Interviewer: What surface of the target does the binder cover?

Designer: It covers a patch of helices, strands and neighbouring loops on UPF0102 protein C8D97_110163, from Gammaproteobacteria. Every structure and binding outcome here is computed, and none is measured.

Interviewer: The target sequence is: MKLLQRILKPKKLLNNQSLNLNSPSQKMGDFYEQKALKQLEAQGLTCLEKNFCCKLGEIDLIMQQQQTIVFIEVRYRKQNKFGSALESVTPSKQAKLIRTANLYLTQHQLHNKAACRFDVVTFDNEQFNWIKNAFSS

The starting binder, a nanobody numbered sequentially rather than by an antibody scheme, is: QVQLVESGGGLVQPGGSLRLSCAASGFTLERARMYWVRQAPGKGPEWLSHMAGFLGIKKYTDSVKGRFTISRDNAKNTLYLQMNSLKPDDTAVYYCVAERYYPEETYYWGQGTQVTVSS

Each candidate is compared with its parent, the best design so far. How does mutating the binder's isoleucine 57 to glycine change binding?

Designer: It sharply erodes predicted binding. Ile57, in CDR2, rests against target Leu48, His108 and Leu110. Glycine has no side chain to cover that largely nonpolar patch, which may be why the candidate has no reliable placement.

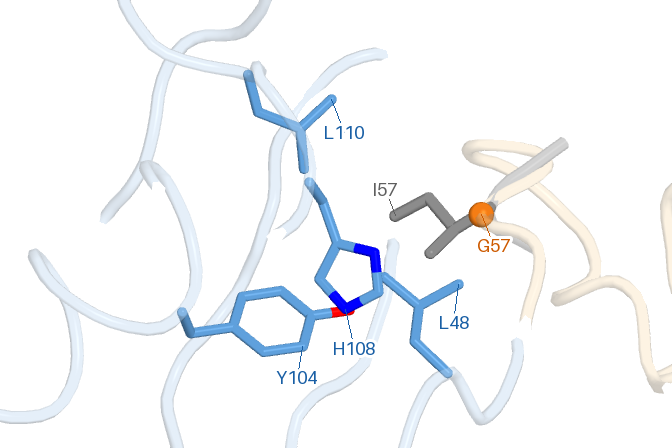
Isoleucine 57 to glycine, overlaid on the parent's pose, with the old side chain gray, the new residue orange and target Leu48, Tyr104, His108 and Leu110 blue. In every panel, a dashed line is a polar contact in that particular model; the text goes by what most predictions agree on, which may be fewer bonds.

Interviewer: Does tyrosine 101 to lysine compromise binding?

Designer: Yes, severely, in the prediction. Tyr101, in CDR3, lies against target Leu37, Glu41, Cys47 and Lys50, hydrogen bonding to Lys50 and, through its backbone, to Glu41. With lysine, no dependable pose emerges. A flexible, charged chain probably cannot replace the broad ring.

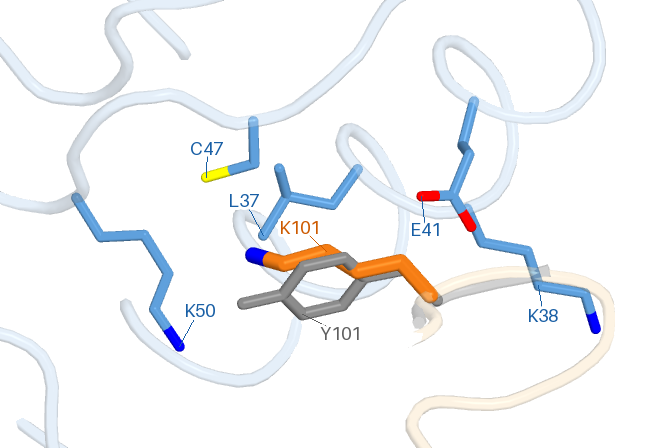
Tyrosine 101 to lysine, overlaid on the parent's pose, with target Leu37, Glu41, Cys47 and Lys50.

Interviewer: Is leucine 55 to tyrosine a help, a hindrance or neither?

Designer: A large predicted help, and this becomes the parent. In CDR2, Leu55 touches target Gln64 and Ile69. Tyrosine also reaches target Gln67, Leu110 and Ala114 and hydrogen bonds to the Gln67 backbone, so a larger ring with a polar tip seems to suit this mixed surface. The pose shifts, and binder Ile57 trades target Leu48 for Tyr104.

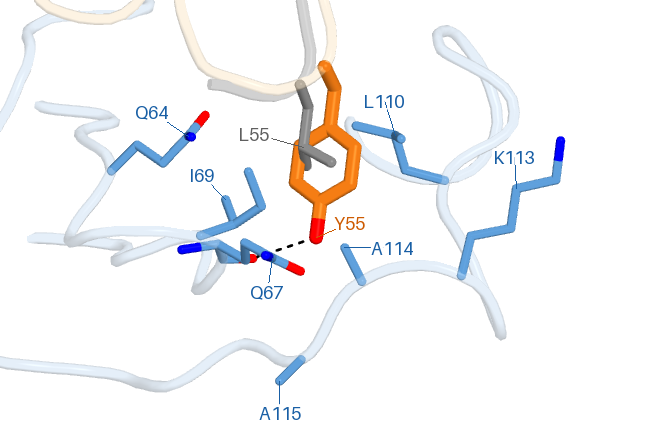
Leucine 55 to tyrosine, with target Gln64, Gln67, Ile69, Leu110 and Ala114.

Interviewer: Is arginine 100 to asparagine bad news?

Designer: Yes, predicted binding weakens. Arg100, in CDR3, forms a salt bridge with target Glu41, which the short, neutral asparagine only grazes. The binder also moves and its Tyr55 slips off target Gln64, so the bridge may be only part of the explanation.

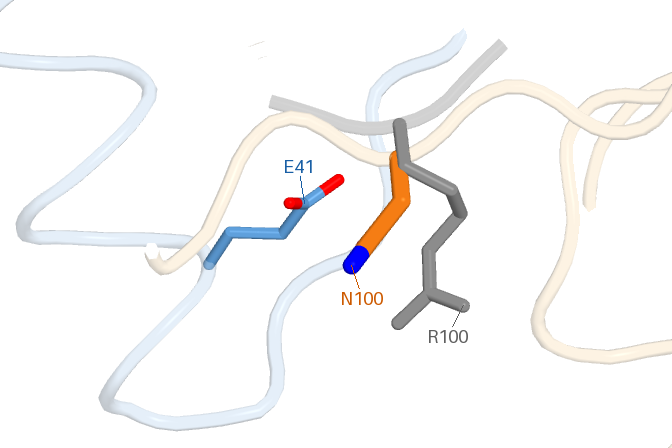
Arginine 100 to asparagine, with target Glu41.

Interviewer: Which way does affinity move with tyrosine 55 to lysine plus isoleucine 57 to alanine?

Designer: Steeply downward in the prediction, with no convincing pose. The mutations remove the ring beside target Ile69 and Ala114 and shrink the side chain against target Tyr104, His108 and Leu110. Lost nonpolar packing is a plausible cause, though their effects cannot be separated.

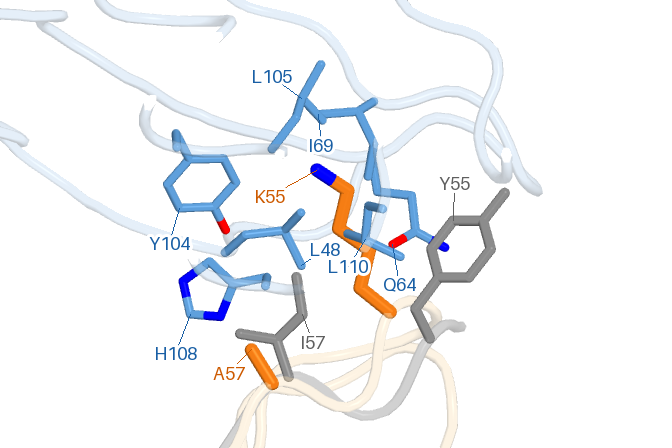
Tyrosine 55 to lysine and isoleucine 57 to alanine, overlaid on the parent's pose, with target Ile69, Tyr104, His108 and Leu110.

Interviewer: What do arginine 33 to lysine and arginine 100 to lysine do together?

Designer: They boost predicted binding, and both carry forward. In CDR1, Lys33 keeps the hydrogen bond to the backbone of target Leu48 and now packs against that residue, but lacks arginine's salt bridge to target Glu49. Lys100 hardly reaches target Glu41. As the pose shifts, binder Glu99 loses its bridge to target Lys50, and binder Tyr55 its packing against target Gln64. These contacts do not readily explain the gain.

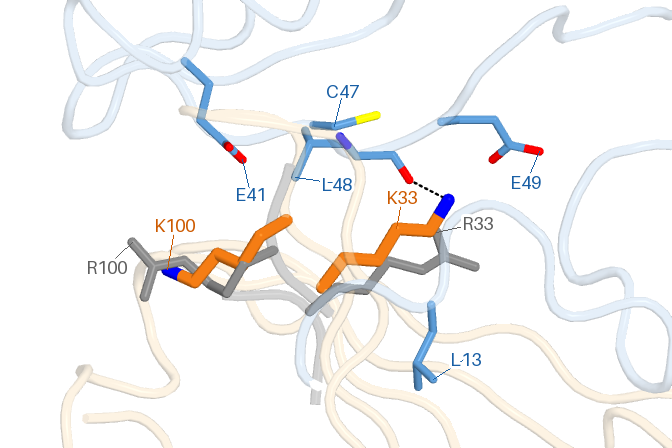
Arginine 33 to lysine and arginine 100 to lysine, with target Glu41, Leu48 and Glu49.

Interviewer: Does tyrosine 107 to aspartate compromise binding?

Designer: Yes, the modelled loss is large. In this parent, Tyr107 of CDR3 leans on target Leu21 and hydrogen bonds to target Asn22, whereas aspartate finds no lasting partner. In the shifted pose, binder Tyr101 loses target Gln34, Leu37 and its backbone bond to Glu41, while binder Glu99 nears the like-charged Glu41. This rearrangement may matter more than the missing ring.

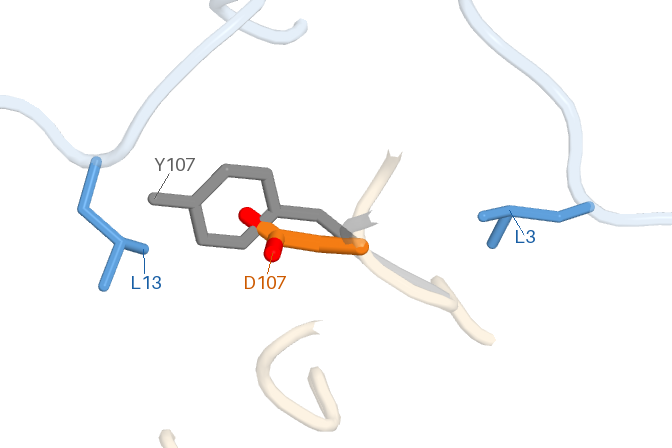
Tyrosine 107 to aspartate, with the parent overlaid on the new pose, beside target Leu3 and Leu13.

Interviewer: What is your verdict on tyrosine 102 to threonine?

Designer: A hindrance to predicted binding. Tyr102, in CDR3, covers target Glu41 and Ala42 and bonds to Glu41 through its backbone. Threonine holds no stable contact, and neighbouring Tyr101 again loses much of its grip. New packing appears elsewhere, including from the framework, but apparently does not compensate.

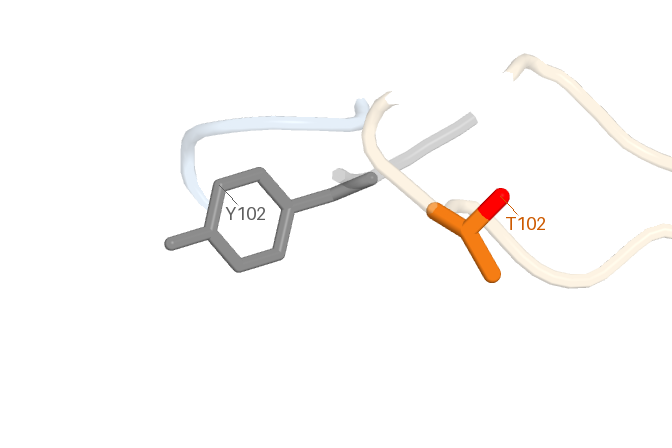
Tyrosine 102 to threonine, with the parent overlaid on the new pose.

Interviewer: Is phenylalanine 54 to tyrosine, with tyrosine 102 to aspartate, bad news?

Designer: Yes, computed binding falls. In CDR2, Tyr54 preserves the backbone bond to target Gln64 and the packing against Gln67. Asp102 merely brushes target Lys38, binder Tyr101 slides from target Gln34 and Leu37 toward Ala42, and binder Glu99 approaches target Glu41. Given the threonine result, position 102 is the likelier cause, though it is not isolated here.

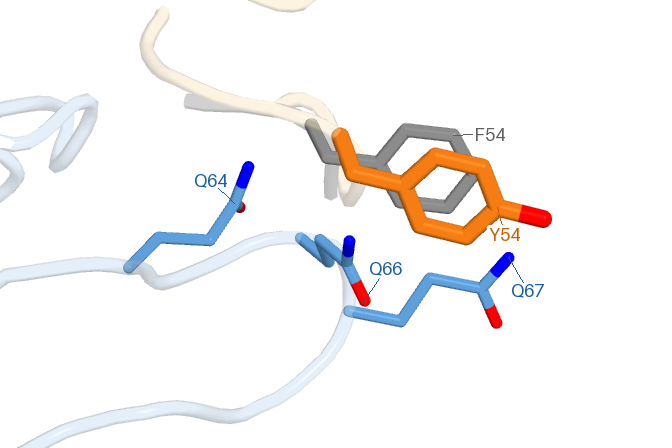
Phenylalanine 54 to tyrosine, with target Gln64, Gln66 and Gln67.

Interviewer: In which direction does tyrosine 101 to leucine shift affinity?

Designer: Expected affinity drops a long way. Leucine sustains none of tyrosine's contacts around target Leu37, Glu41 and Lys50. Binder Tyr102 and Pro103 also lose their backbone bonds to target Glu41 and Lys38, respectively. Hydrophobicity alone seems insufficient to seat this loop.

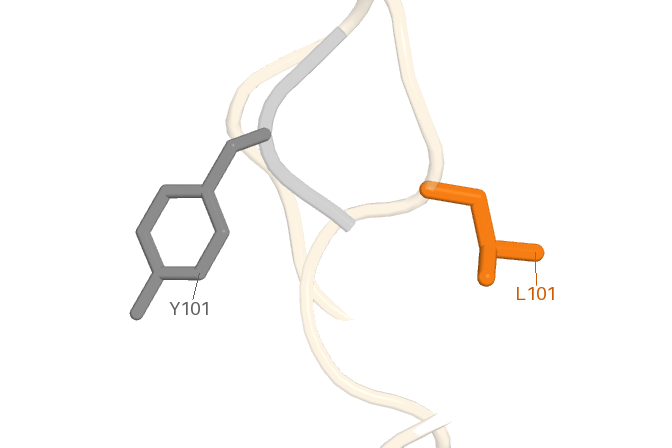
Tyrosine 101 to leucine, with the parent overlaid on the new pose.

Interviewer: How does binding respond to alanine 32 to valine, phenylalanine 54 to glutamate, glutamate 105 to proline and tyrosine 107 to aspartate?

Designer: It improves in the prediction, and all four enter the parent. Glu54 keeps the backbone bond to target Gln64 and replaces packing against Gln67 with a hydrogen bond, a natural match for an amide. Positions 32 and 105 still only skim the target, and Asp107 gives up tyrosine's contacts.

In the new pose, binder Tyr55 regains target Gln64 and adds a hydrogen bond to Gln67. Binder Glu99 recovers its bridge to target Lys50, although binder Tyr101 leaves target Cys47. No single mutation can take the credit, but Asp107, harmful alone, is tolerated in this company.

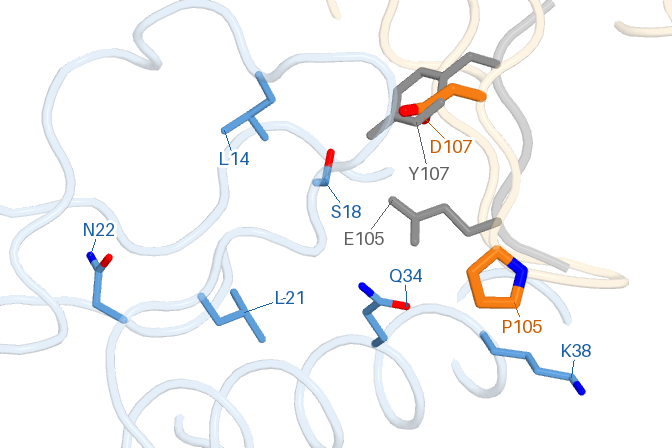
Tyrosine 107 to aspartate and glutamate 105 to proline, with target Leu21, Asn22, Gln34 and Lys38.

Interviewer: Does tyrosine 101 to valine compromise binding relative to that parent?

Designer: Yes, predicted binding suffers greatly, and the placement becomes uncertain. Valine is probably too short to span target Gln34, Leu37 and Glu41, and its side chain cannot hydrogen bond to target Lys50.

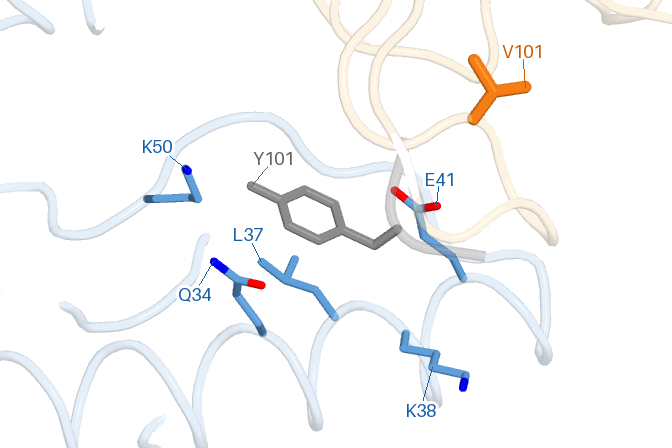
Tyrosine 101 to valine, overlaid on the parent's pose, with target Gln34, Leu37, Glu41 and Lys50.

Interviewer: Take lysine 33 to asparagine, glutamate 99 to methionine, proline 103 to glutamine and glutamate 104 to tryptophan. Help, hindrance or neither?

Designer: A major predicted hindrance, leaving no trustworthy pose. In this parent, Lys33, Glu99 and Glu104 form salt bridges with target Glu49, Lys50 and Lys38, respectively, and the binder's Pro103 backbone also bonds to that Lys38. Neutral replacements remove the charge pairing, a plausible cause, but no one mutation can be blamed.

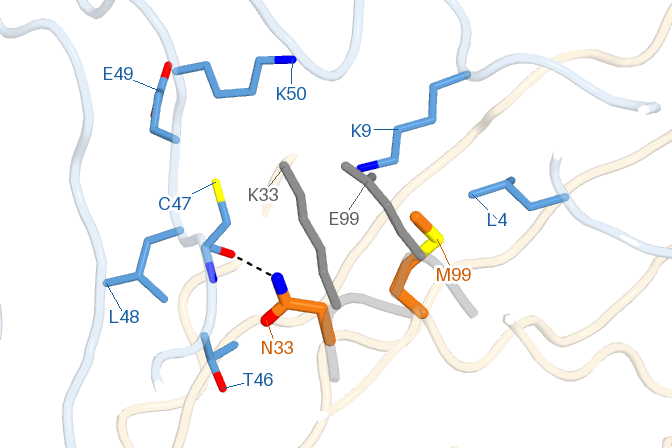
Lysine 33 to asparagine and glutamate 99 to methionine, with target Leu48, Glu49 and Lys50.

Interviewer: Is glycine 53 to tyrosine bad news?

Designer: Yes, very bad for modelled binding, and no clear pose remains. Gly53, in CDR2, makes only glancing contact with target Thr46, Leu48 and Gln64. There may be no room for a ring, or the loop may need glycine's backbone flexibility.

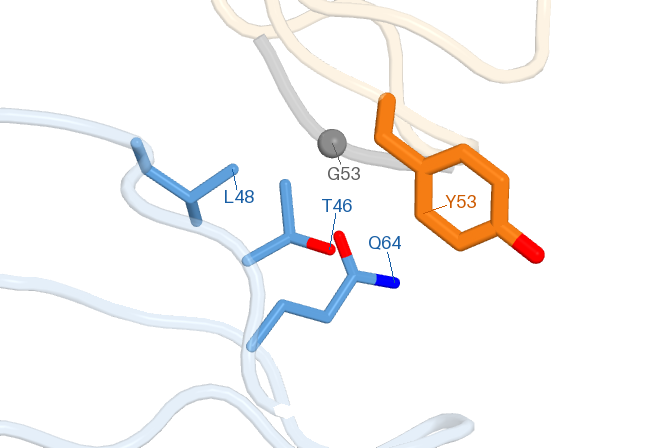
Glycine 53 to tyrosine, with target Thr46, Leu48 and Gln64.

Interviewer: Where does affinity go with tyrosine 55 to leucine, tyrosine 101 to phenylalanine, tyrosine 102 to threonine and glutamate 104 to aspartate?

Designer: Far downward, as computed, without a settled placement. Leucine at 55 and threonine at 102 each fare worse than tyrosine in earlier comparisons. Phenylalanine also lacks a hydroxyl for target Lys50, and aspartate shortens the reach to target Lys38. Any of these could contribute.

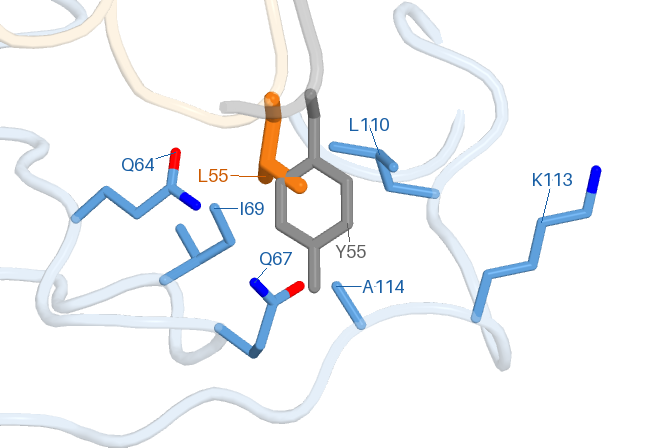
Tyrosine 55 to leucine, overlaid on the parent's pose, with target Gln64, Gln67, Ile69, Leu110 and Ala114.

Interviewer: How do arginine 31 to glutamine, tyrosine 55 to threonine, isoleucine 57 to tyrosine and lysine 59 to histidine change binding?

Designer: They heavily erode predicted binding, and the pose is unresolved. The parent's Arg31 bonds through its backbone to target Thr46, and its Lys59 pairs with target Glu49, which mostly neutral histidine would probably do poorly. Shrinking position 55 while enlarging 57 may also spoil the fit around target Leu110. The individual effects are unknown.

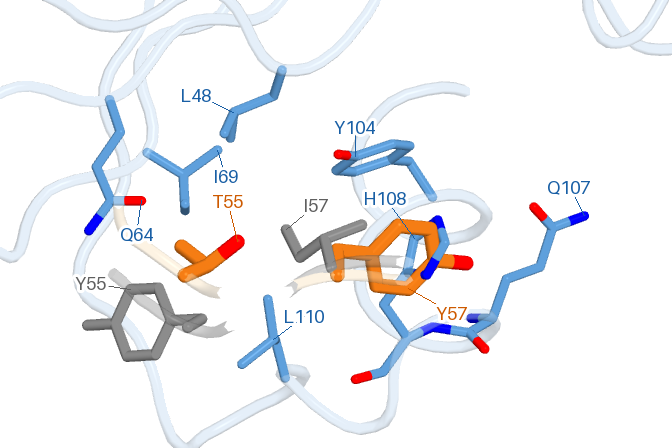
Tyrosine 55 to threonine and isoleucine 57 to tyrosine, overlaid on the parent's pose, with target Ile69, Tyr104, His108 and Leu110.

Interviewer: Does tyrosine 101 to glutamine compromise binding?

Designer: Yes, by a wide predicted margin. Glutamine retains packing against target Leu37 and Glu41 and the backbone bond to Glu41, but loses target Gln34 and the hydrogen bond to Lys50. Together with lysine, leucine and valine, it suggests that this site favors both tyrosine's broad ring and its polar tip.

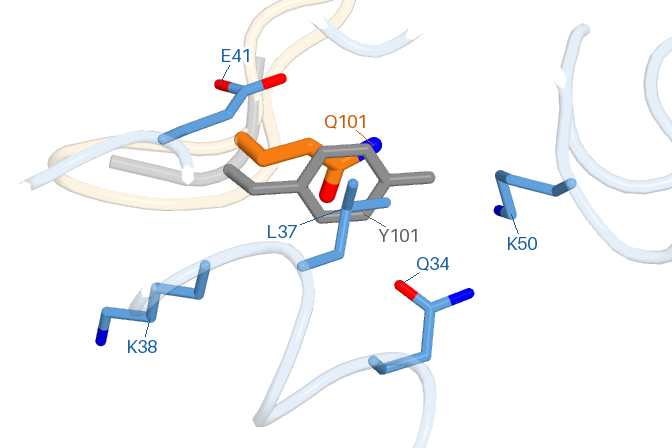
Tyrosine 101 to glutamine, with target Gln34, Leu37, Glu41 and Lys50.

Interviewer: Which design comes out best overall?

Designer: The one carrying Val32, Lys33, Glu54, Tyr55, Lys100, Pro105 and Asp107. It is predicted to bind far better than the start, with a confidently modelled interface. Its sequence is: QVQLVESGGGLVQPGGSLRLSCAASGFTLERVKMYWVRQAPGKGPEWLSHMAGEYGIKKYTDSVKGRFTISRDNAKNTLYLQMNSLKPDDTAVYYCVAEKYYPEPTDYWGQGTQVTVSS

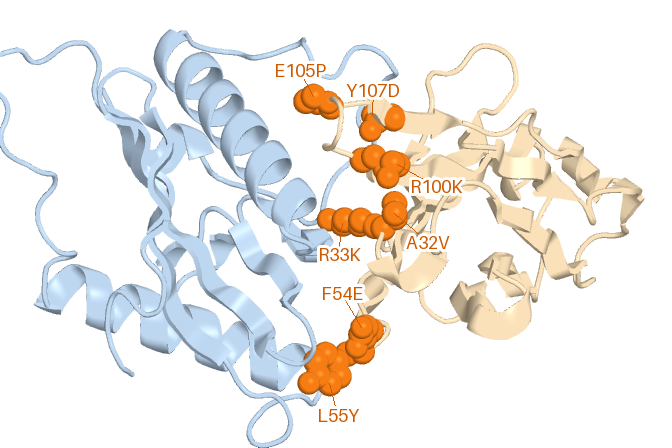
The whole final complex, with the target pale blue, the binder pale orange and side chains that differ from the start as orange spheres.

Interviewer: What does this target want from a binder?

Designer: The predictions favor packing from both CDR2 and CDR3. In CDR2, that means tyrosine at 55 against target Gln67, Ile69, Leu110 and Ala114, a nonpolar side chain like isoleucine at 57, and glycine kept at 53. In CDR3, it means tyrosines at 101 and 102 along the target helix around Glu41, supported by backbone hydrogen bonds from binder positions 101 to 103.

They also favor matching charges: binder Lys33 and Lys59 for target Glu49, and binder Glu99 and Glu104 for target Lys50 and Lys38, though that evidence comes from combined mutations. Binder positions 32, 54 and 105 appear more permissive, while 107 depends on its company. The predictions argue against replacing Tyr101, shrinking positions 55, 57 or 102, adding bulk at 53, or stripping those salt bridges together.